# Fitting a minibinder to a helical surface of a bacterial DNA polymerase

This site on a bacterial DNA-directed DNA polymerase asks a binder to cover a broad patch of aliphatic and aromatic side chains while accommodating the charged groups around it. Shielding nonpolar surface from water is favorable, but burying a charge without a partner is costly.

Target sequence: MIKLIMEGKPDAITDLRDEFERKIRNREWKIDMLMKTDTLQDSLDKYRAKIAGSARNRAAAYELALASGRNYKPGDQVSYYIKATPKKVAAYEAAKLASDFDPQNRDENVDYYVAKLDELVKKFSGLTAAASAPKQESLAL

Starting binder, 71 residues: DDDDDDDDVSDLMLAFIRAIAAVLPRNKPAFREFIRIVRSIANESDNNEHIRYLIDQFEIIADYYFEEEDQ

Predicted starting complex, target first:
Amino acid sequence: MIKLIMEGKPDAITDLRDEFERKIRNREWKIDMLMKTDTLQDSLDKYRAKIAGSARNRAAAYELALASGRNYKPGDQVSYYIKATPKKVAAYEAAKLASDFDPQNRDENVDYYVAKLDELVKKFSGLTAAASAPKQESLAL
Amino acid sequence: DDDDDDDDVSDLMLAFIRAIAAVLPRNKPAFREFIRIVRSIANESDNNEHIRYLIDQFEIIADYYFEEEDQ
């Protein structure tokens, strides 16, 4: 990585993005790197009332809490990731509890996580142009 | 694709931000722009303690490099 900077290549971020994508697609990241943990602010009854008028208000953590059959309370946490599905669906339909993850049969939605990586890479797009500036030294991290 | 997730930054994204810092050319414009972008990401996130810690570390590194004028 650092030697790419020394060679003055402005596409080092693209090479890095490609390596991260490769690890995602080969399922080399520990699953806890991909998980989210949400704290429920509302009761499940209040959530049900919110979504009665519109499916657009559905949220993955609440839908998982409802599907579990457990009596989640405000302040409780839900940890989940996005599983692969045969067809593209909303995130709340693809969410899967961290506790249901099977390390022997990994089912995370790699396309979803690569898309999230690409959203992040876009935020650094102007930086690639700035990388053409004349001062070059390695960075140790 | 499905964009209804919160804007929280995962550990994977933090690892990517750290990796970008490792491959940056050592110059003021690149580092200033990098820190600006990371600060913007932090401002978009409710749970940004880990990002703000990274910003502090990046600013320390930048102080070493910004003490010398670019050519």

The binder's first helix lays L12, F16 and I20 across a surface that includes target L16, F20, M33 and L120. Its second helix brings F34, I37 and I41 against the stretch bearing target K123, F124 and L127. All structures and outcomes here come from computation, and none from measurement. Each mutant is built on and compared with the current lead, initially the starting binder.

## R26->G

Replacing binder R26 with glycine makes predicted binding much weaker. The arginine lies in the loop between the first two helices and has no lasting contact with the target, and the mutant cannot be placed reliably, so contacts do not explain the loss.

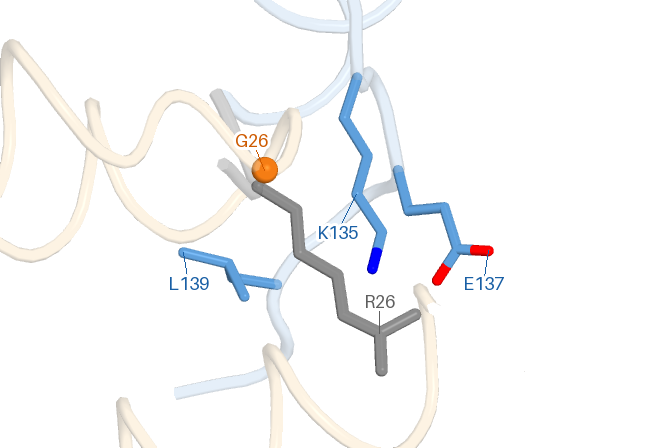
R26->G overlaid on the earlier pose near target K135, E137 and L139, with the old side chain gray, the new residue orange and the target blue. In every panel, a dashed line is a polar contact in that particular model; the text goes by what most predictions agree on, which may be fewer bonds.

## I37->L

With I37->L in the binder's second helix, computed binding is essentially unchanged. Isoleucine rests against target K123, F124 and L127, whereas leucine keeps only F124. The position seems to tolerate a differently branched hydrophobe, but the lead retains I37.

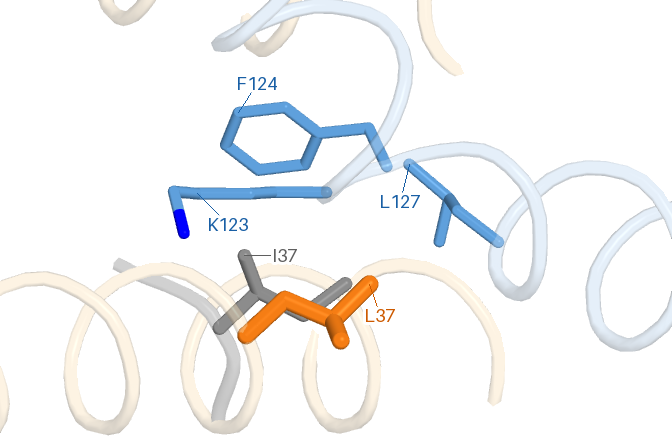
I37->L beside target K123, F124 and L127.

## P25->Y

The modelled interaction gets much weaker when the binder loop takes P25->Y. Proline lies against target A131, while the tyrosine mutant has no dependable placement. Proline restricts the backbone and tyrosine is far bulkier, but whether either difference matters here is unresolved.

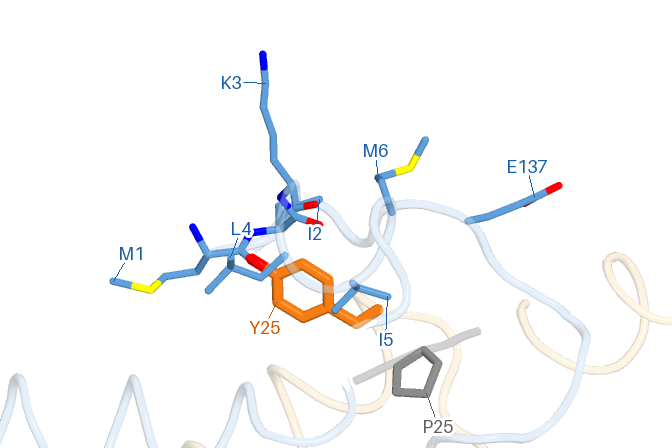
P25->Y superimposed on the earlier pose, with target M1 through M6 and E137.

## D5->Y, P25->W and F31->K

Combining D5->Y, P25->W and F31->K sends computed binding down. In the binder's acidic tail, Y5 grazes target D38, where aspartate had no regular partner. W25 loses the proline's contact with target A131, and the binder shifts. Position 31 in the second helix has no stable target contact either way, although lysine there could disturb the binder's own packing. No single substitution can be blamed.

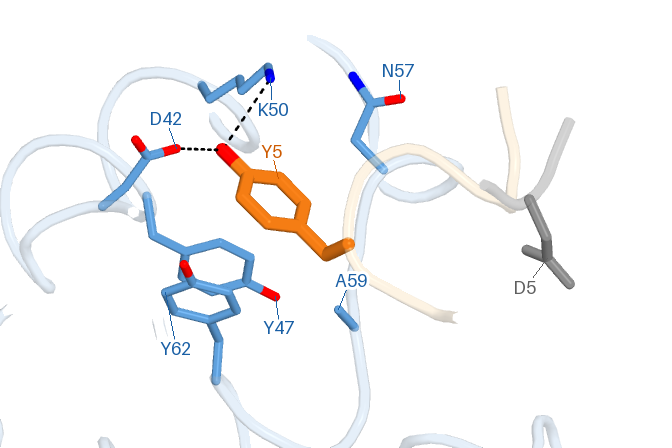
D5->Y with the old binder laid onto the new pose, shown with target D42, Y47, K50 and Y62.

## D6->L, V23->T and P25->R

Predicted binding is far weaker for the mutant carrying D6->L, V23->T and P25->R. In the lead, tail residue D6 sits near the like charge of target D38, first-helix V23 meets target I5 and A12, and P25 meets target A131. No trustworthy pose emerges for the mutant. Adding polar groups at nonpolar contacts may outweigh any relief of repulsion.

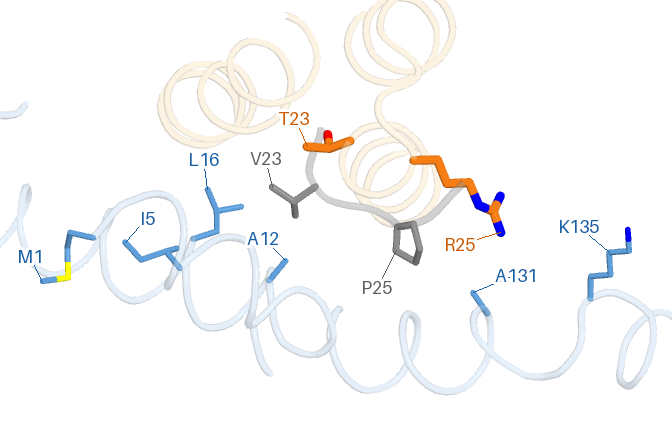
P25->R and V23->T with target I5, A12, L16 and A131.

## F16->L, A22->E and R26->G

Together, F16->L, A22->E and R26->G leave the modelled interaction about as strong as before. Binder F16, central to the first helix, spans target L16, R17, F20, L117, L120 and V121; leucine reaches only F20, L117 and L120. In a shifted pose, E22 skims target M1, I2 and K3 where alanine skimmed I5, and G26 brushes target I5 and M6.

Glycine at 26 is therefore tolerated in this company despite its cost alone, for reasons these light contacts do not settle. The lead stays as it is.

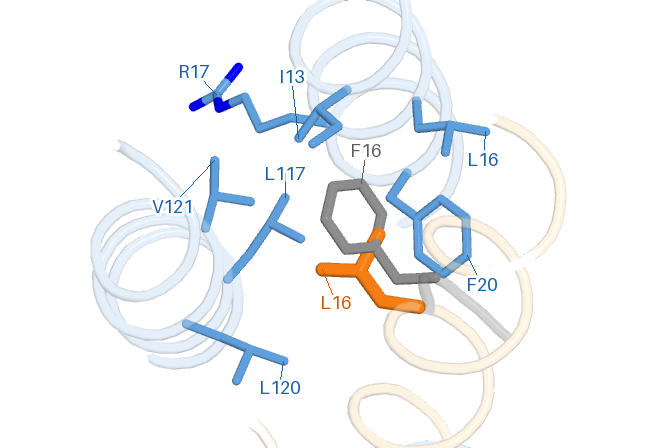
F16->L among target L16, R17, F20, L117, L120 and V121.

## A21->Y, R26->I and I41->E

Computed binding drops sharply with A21->Y, R26->I and I41->E. Neither first-helix A21 nor loop R26 consistently touches the target in the lead, but second-helix I41 lies against target K123 and F124. A carboxylate beside that aromatic ring could be costly, although the mutant's placement is uncertain and the other substitutions may contribute.

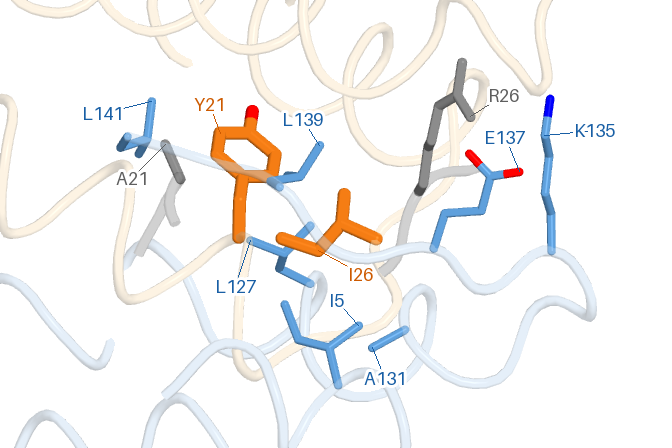
R26->I and A21->Y overlaid on the earlier pose, with target I5, L127, A131 and K135.

## L24->F, R26->H and A30->V

The substitutions L24->F, R26->H and A30->V make little difference to predicted binding. In the binder loop, F24 keeps leucine's contact with target L127 and adds I13 and A131, while H26 finds target M6. In the second helix, V30 settles against target L127, which alanine only grazes. However, the binder moves and its V23 loses target A12. Gains and losses may cancel, and the set is not kept.

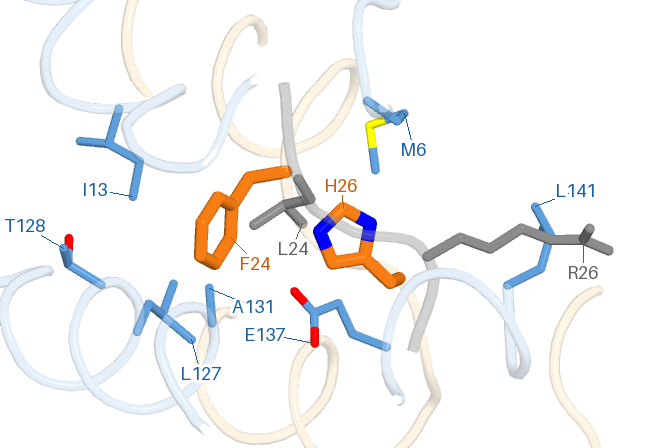
L24->F and R26->H with target M6, I13, L127 and A131.

## D6->E, N27->I and F34->I

A mutant with D6->E, N27->I and F34->I shows a much weaker modelled interaction. It yields no reliable pose, leaving only the lead's contacts as a guide. The tail substitution preserves the negative charge that lies near target D38, and loop N27 has no regular partner. Second-helix F34 covers target F124 and L127, so losing its ring is a plausible cause, though not an isolated one.

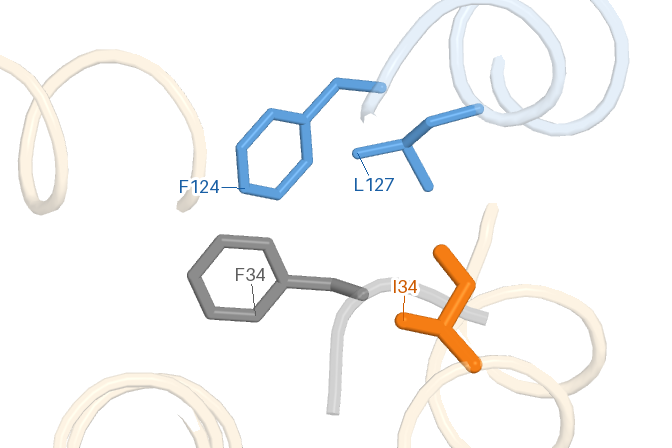
F34->I superimposed on the earlier pose beside target F124 and L127.

## I41->Q

On its own, I41->Q in the second helix weakens predicted binding. Glutamine stays against target K123 and hydrogen-bonds to it, but gives up isoleucine's contact with target F124. As the binder shifts, its I37 also leaves K123 and its E44 loses the salt bridge to that lysine, while its D8 gains one with target K36. The new polar interactions apparently do not repay what is lost.

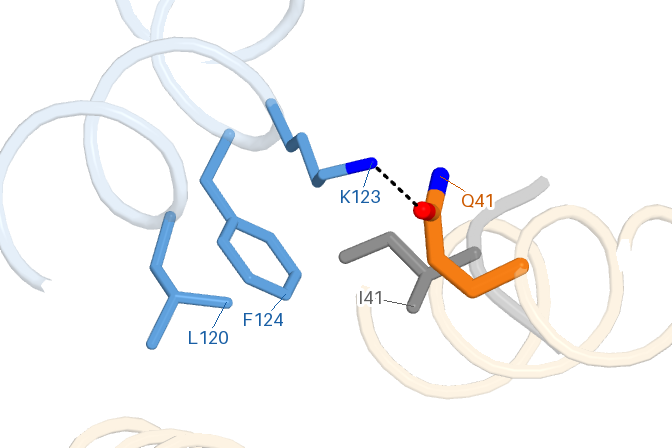
I41->Q next to target L120, K123 and F124.

## S10->E

Computed binding goes up with S10->E, and this mutant becomes the current lead. Serine, just ahead of the binder's first helix, only brushes target M33. Glutamate extends along target L34, K36, Y113 and K116 and forms a salt bridge with K116. The pose adjusts, bringing binder I17 against target L120.

Glutamate probably suits this rim because its methylenes can lie against neighboring side chains while its carboxylate reaches a positive charge, all without sacrificing a hydrophobic anchor.

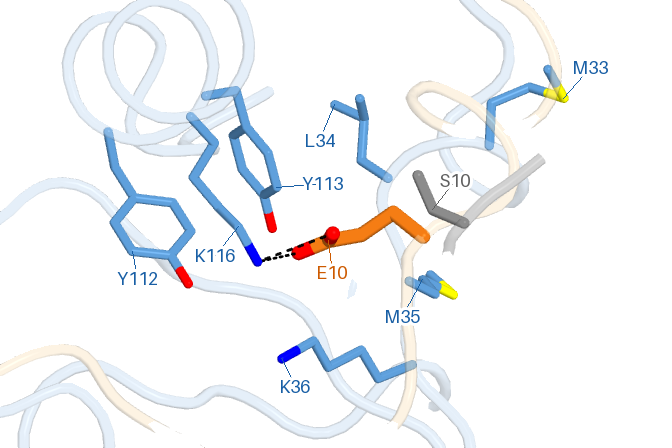
S10->E with target M33, L34, K36, Y113 and K116.

## D4->S, D11->P and A30->L

Adding D4->S, D11->P and A30->L makes the modelled interaction stronger, and all three join E10 in the current lead. Tail position 4 has no stable target contact before or after. P11 rests on target M33 as aspartate did, and L30 lies against target L127, which alanine hardly reached. The pose also moves.

Proline often fits a helix's first turn and offers methionine a nonpolar neighbor, while leucine extends the second helix's hydrophobic face. Either could help, but their contributions cannot be separated.

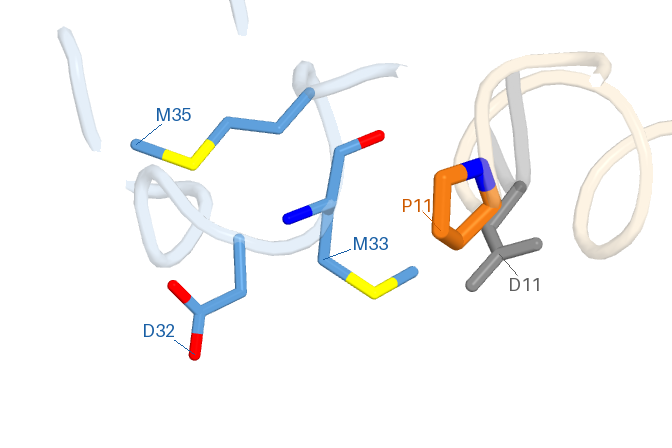
D11->P beside target D32, M33 and M35.

## A19->L, V23->I and L24->F

Predicted binding is weaker after A19->L, V23->I and L24->F, which enlarge side chains toward the end of the binder's first helix and in the adjoining loop. L19 meets the same target L16 and F20 as alanine. I23 adds target I13 to valine's M6 and A12, but F24 loses leucine's hold on target L127. The combined bulk may be what displaces the binder.

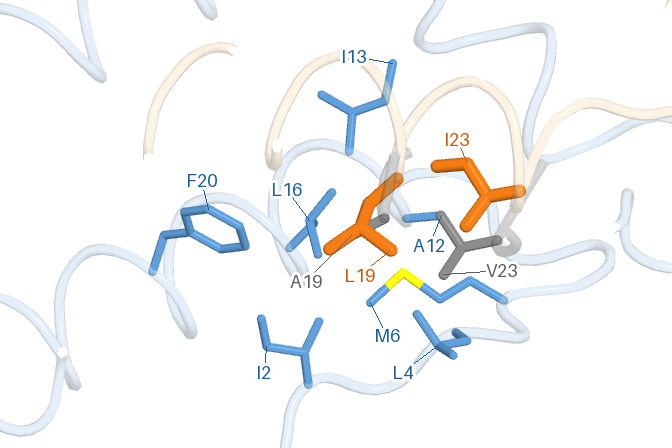
V23->I and A19->L with target M6, A12, I13, L16 and F20.

## V23->I

Taken alone, V23->I leaves computed binding roughly level, and valine stays. In a shifted pose, isoleucine keeps target A12 and exchanges M6 for I13 and L16. This suggests that the preceding loss involves A19->L, L24->F or the combination, rather than isoleucine by itself.

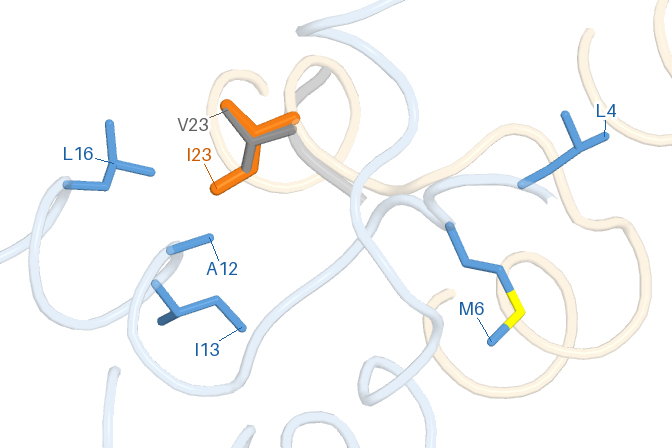
V23->I among target M6, A12, I13 and L16.

## P11->R, F16->L and A19->L

With P11->R, F16->L and A19->L in the first helix, the modelled interaction weakens greatly. In the lead, P11 meets target M33, F16 fills the patch around target F20 and L120, and A19 faces target L16 and F20. The mutant cannot be positioned with confidence. Since F16->L is tolerated in an earlier combination, it cannot simply take the blame. A19->L appears in two weakened mutants, which is suggestive but inconclusive.

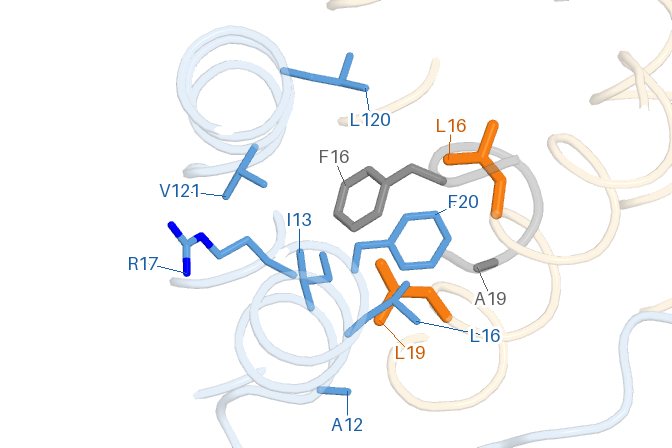
F16->L and A19->L overlaid on the earlier pose, with target L16, R17, F20, L120 and V121.

## D7->R, A22->V and P25->Y

Predicted binding holds about steady with D7->R, A22->V and P25->Y, and none is carried forward. Arginine removes both the tail aspartate's contact with target D38 and their like-charge pairing. V22 loses alanine's faint contacts with target K3, L4 and I5, and Y25 loses proline's with I5. The binder shifts, and its L24 and L30 leave target L127.

Reduced repulsion might offset these losses. The large penalty for P25->Y in the starting binder evidently depends on the surrounding sequence.

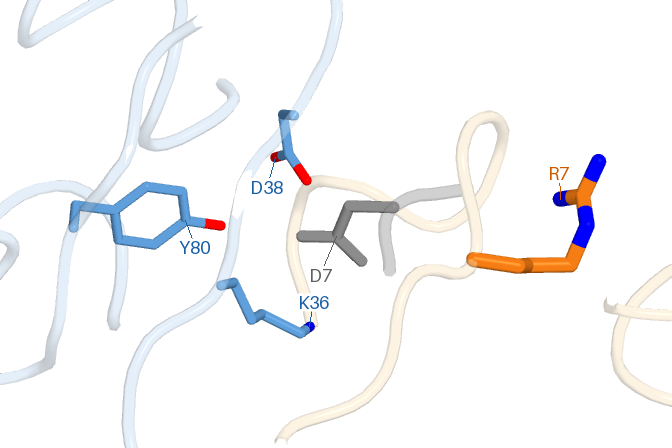
D7->R with target K36, D38 and Y80.

## D7->P, M13->I and A22->L

The set D7->P, M13->I and A22->L produces no appreciable change in computed binding, so the lead stands. P7 removes a negative charge near target D38 and only grazes it. In the first helix, binder M13 reaches target K116, L117 and L120, whereas isoleucine keeps just L120. L22 brushes target I5, without alanine's light contact with K3 and L4. Less repulsion may balance less packing.

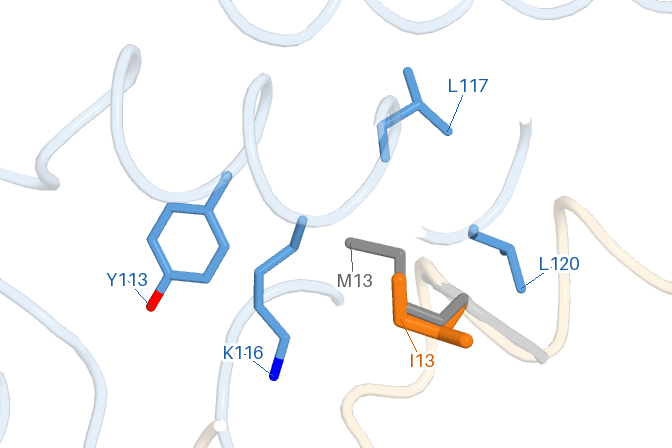
M13->I beside target Y113, K116, L117 and L120.

## The resulting design

The best design overall carries D4->S, S10->E, D11->P and A30->L. Its predicted binding is far stronger than that of the starting binder, and its interface is modelled with confidence.

Final sequence: DDDSDDDDVEPLMLAFIRAIAAVLPRNKPLFREFIRIVRSIANESDNNEHIRYLIDQFEIIADYYFEEEDQ

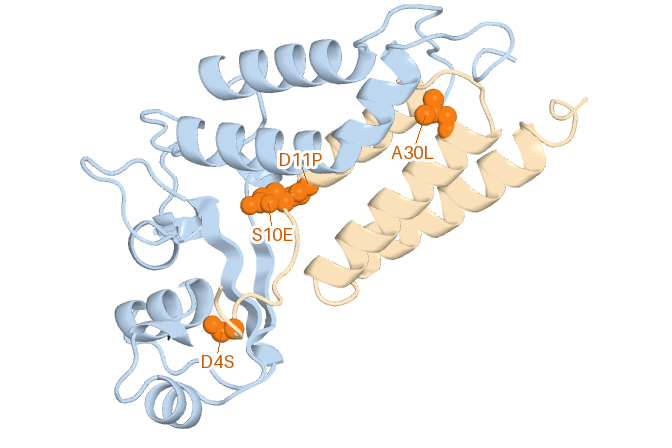
The whole final complex, with the target pale blue, the binder pale orange and side chains that differ from the start as orange spheres.

## What this target wants from a binder

The predictions favor a hydrophobic face spread over two helices. On the first, binder L12 nests among target F20, I24, W29, M33 and L34 and makes a backbone hydrogen bond with M33. Binder M13, F16, I17 and I20 continue that surface across target L117, L120 and F124. On the second, aromatic F34 and aliphatic L30, I37, V38 and I41 cover the patch formed by target F124 and L127.

At the edges, the predictions favor acidic side chains that reach lysines. In the final model, binder E10 pairs with target K36 and K116, and E44 with target K123. Glutamate at 10 is the only gain traced to a single substitution; P11 and L30 are supported only as a group with S4.

The models argue against trading nonpolar contact at binder position 41 for a polar group. More tentatively, they discourage removing the ring at 34 or enlarging A19. Conservative aliphatic swaps at 23 and 37 are tolerated without benefit, and no mutant that removes a tail charge at 6 or 7, near target D38, improves predicted binding. Loop positions 25 and 26 call for caution despite their sparse contacts, because the same substitution can sharply lower computed binding in one sequence and be tolerated in another.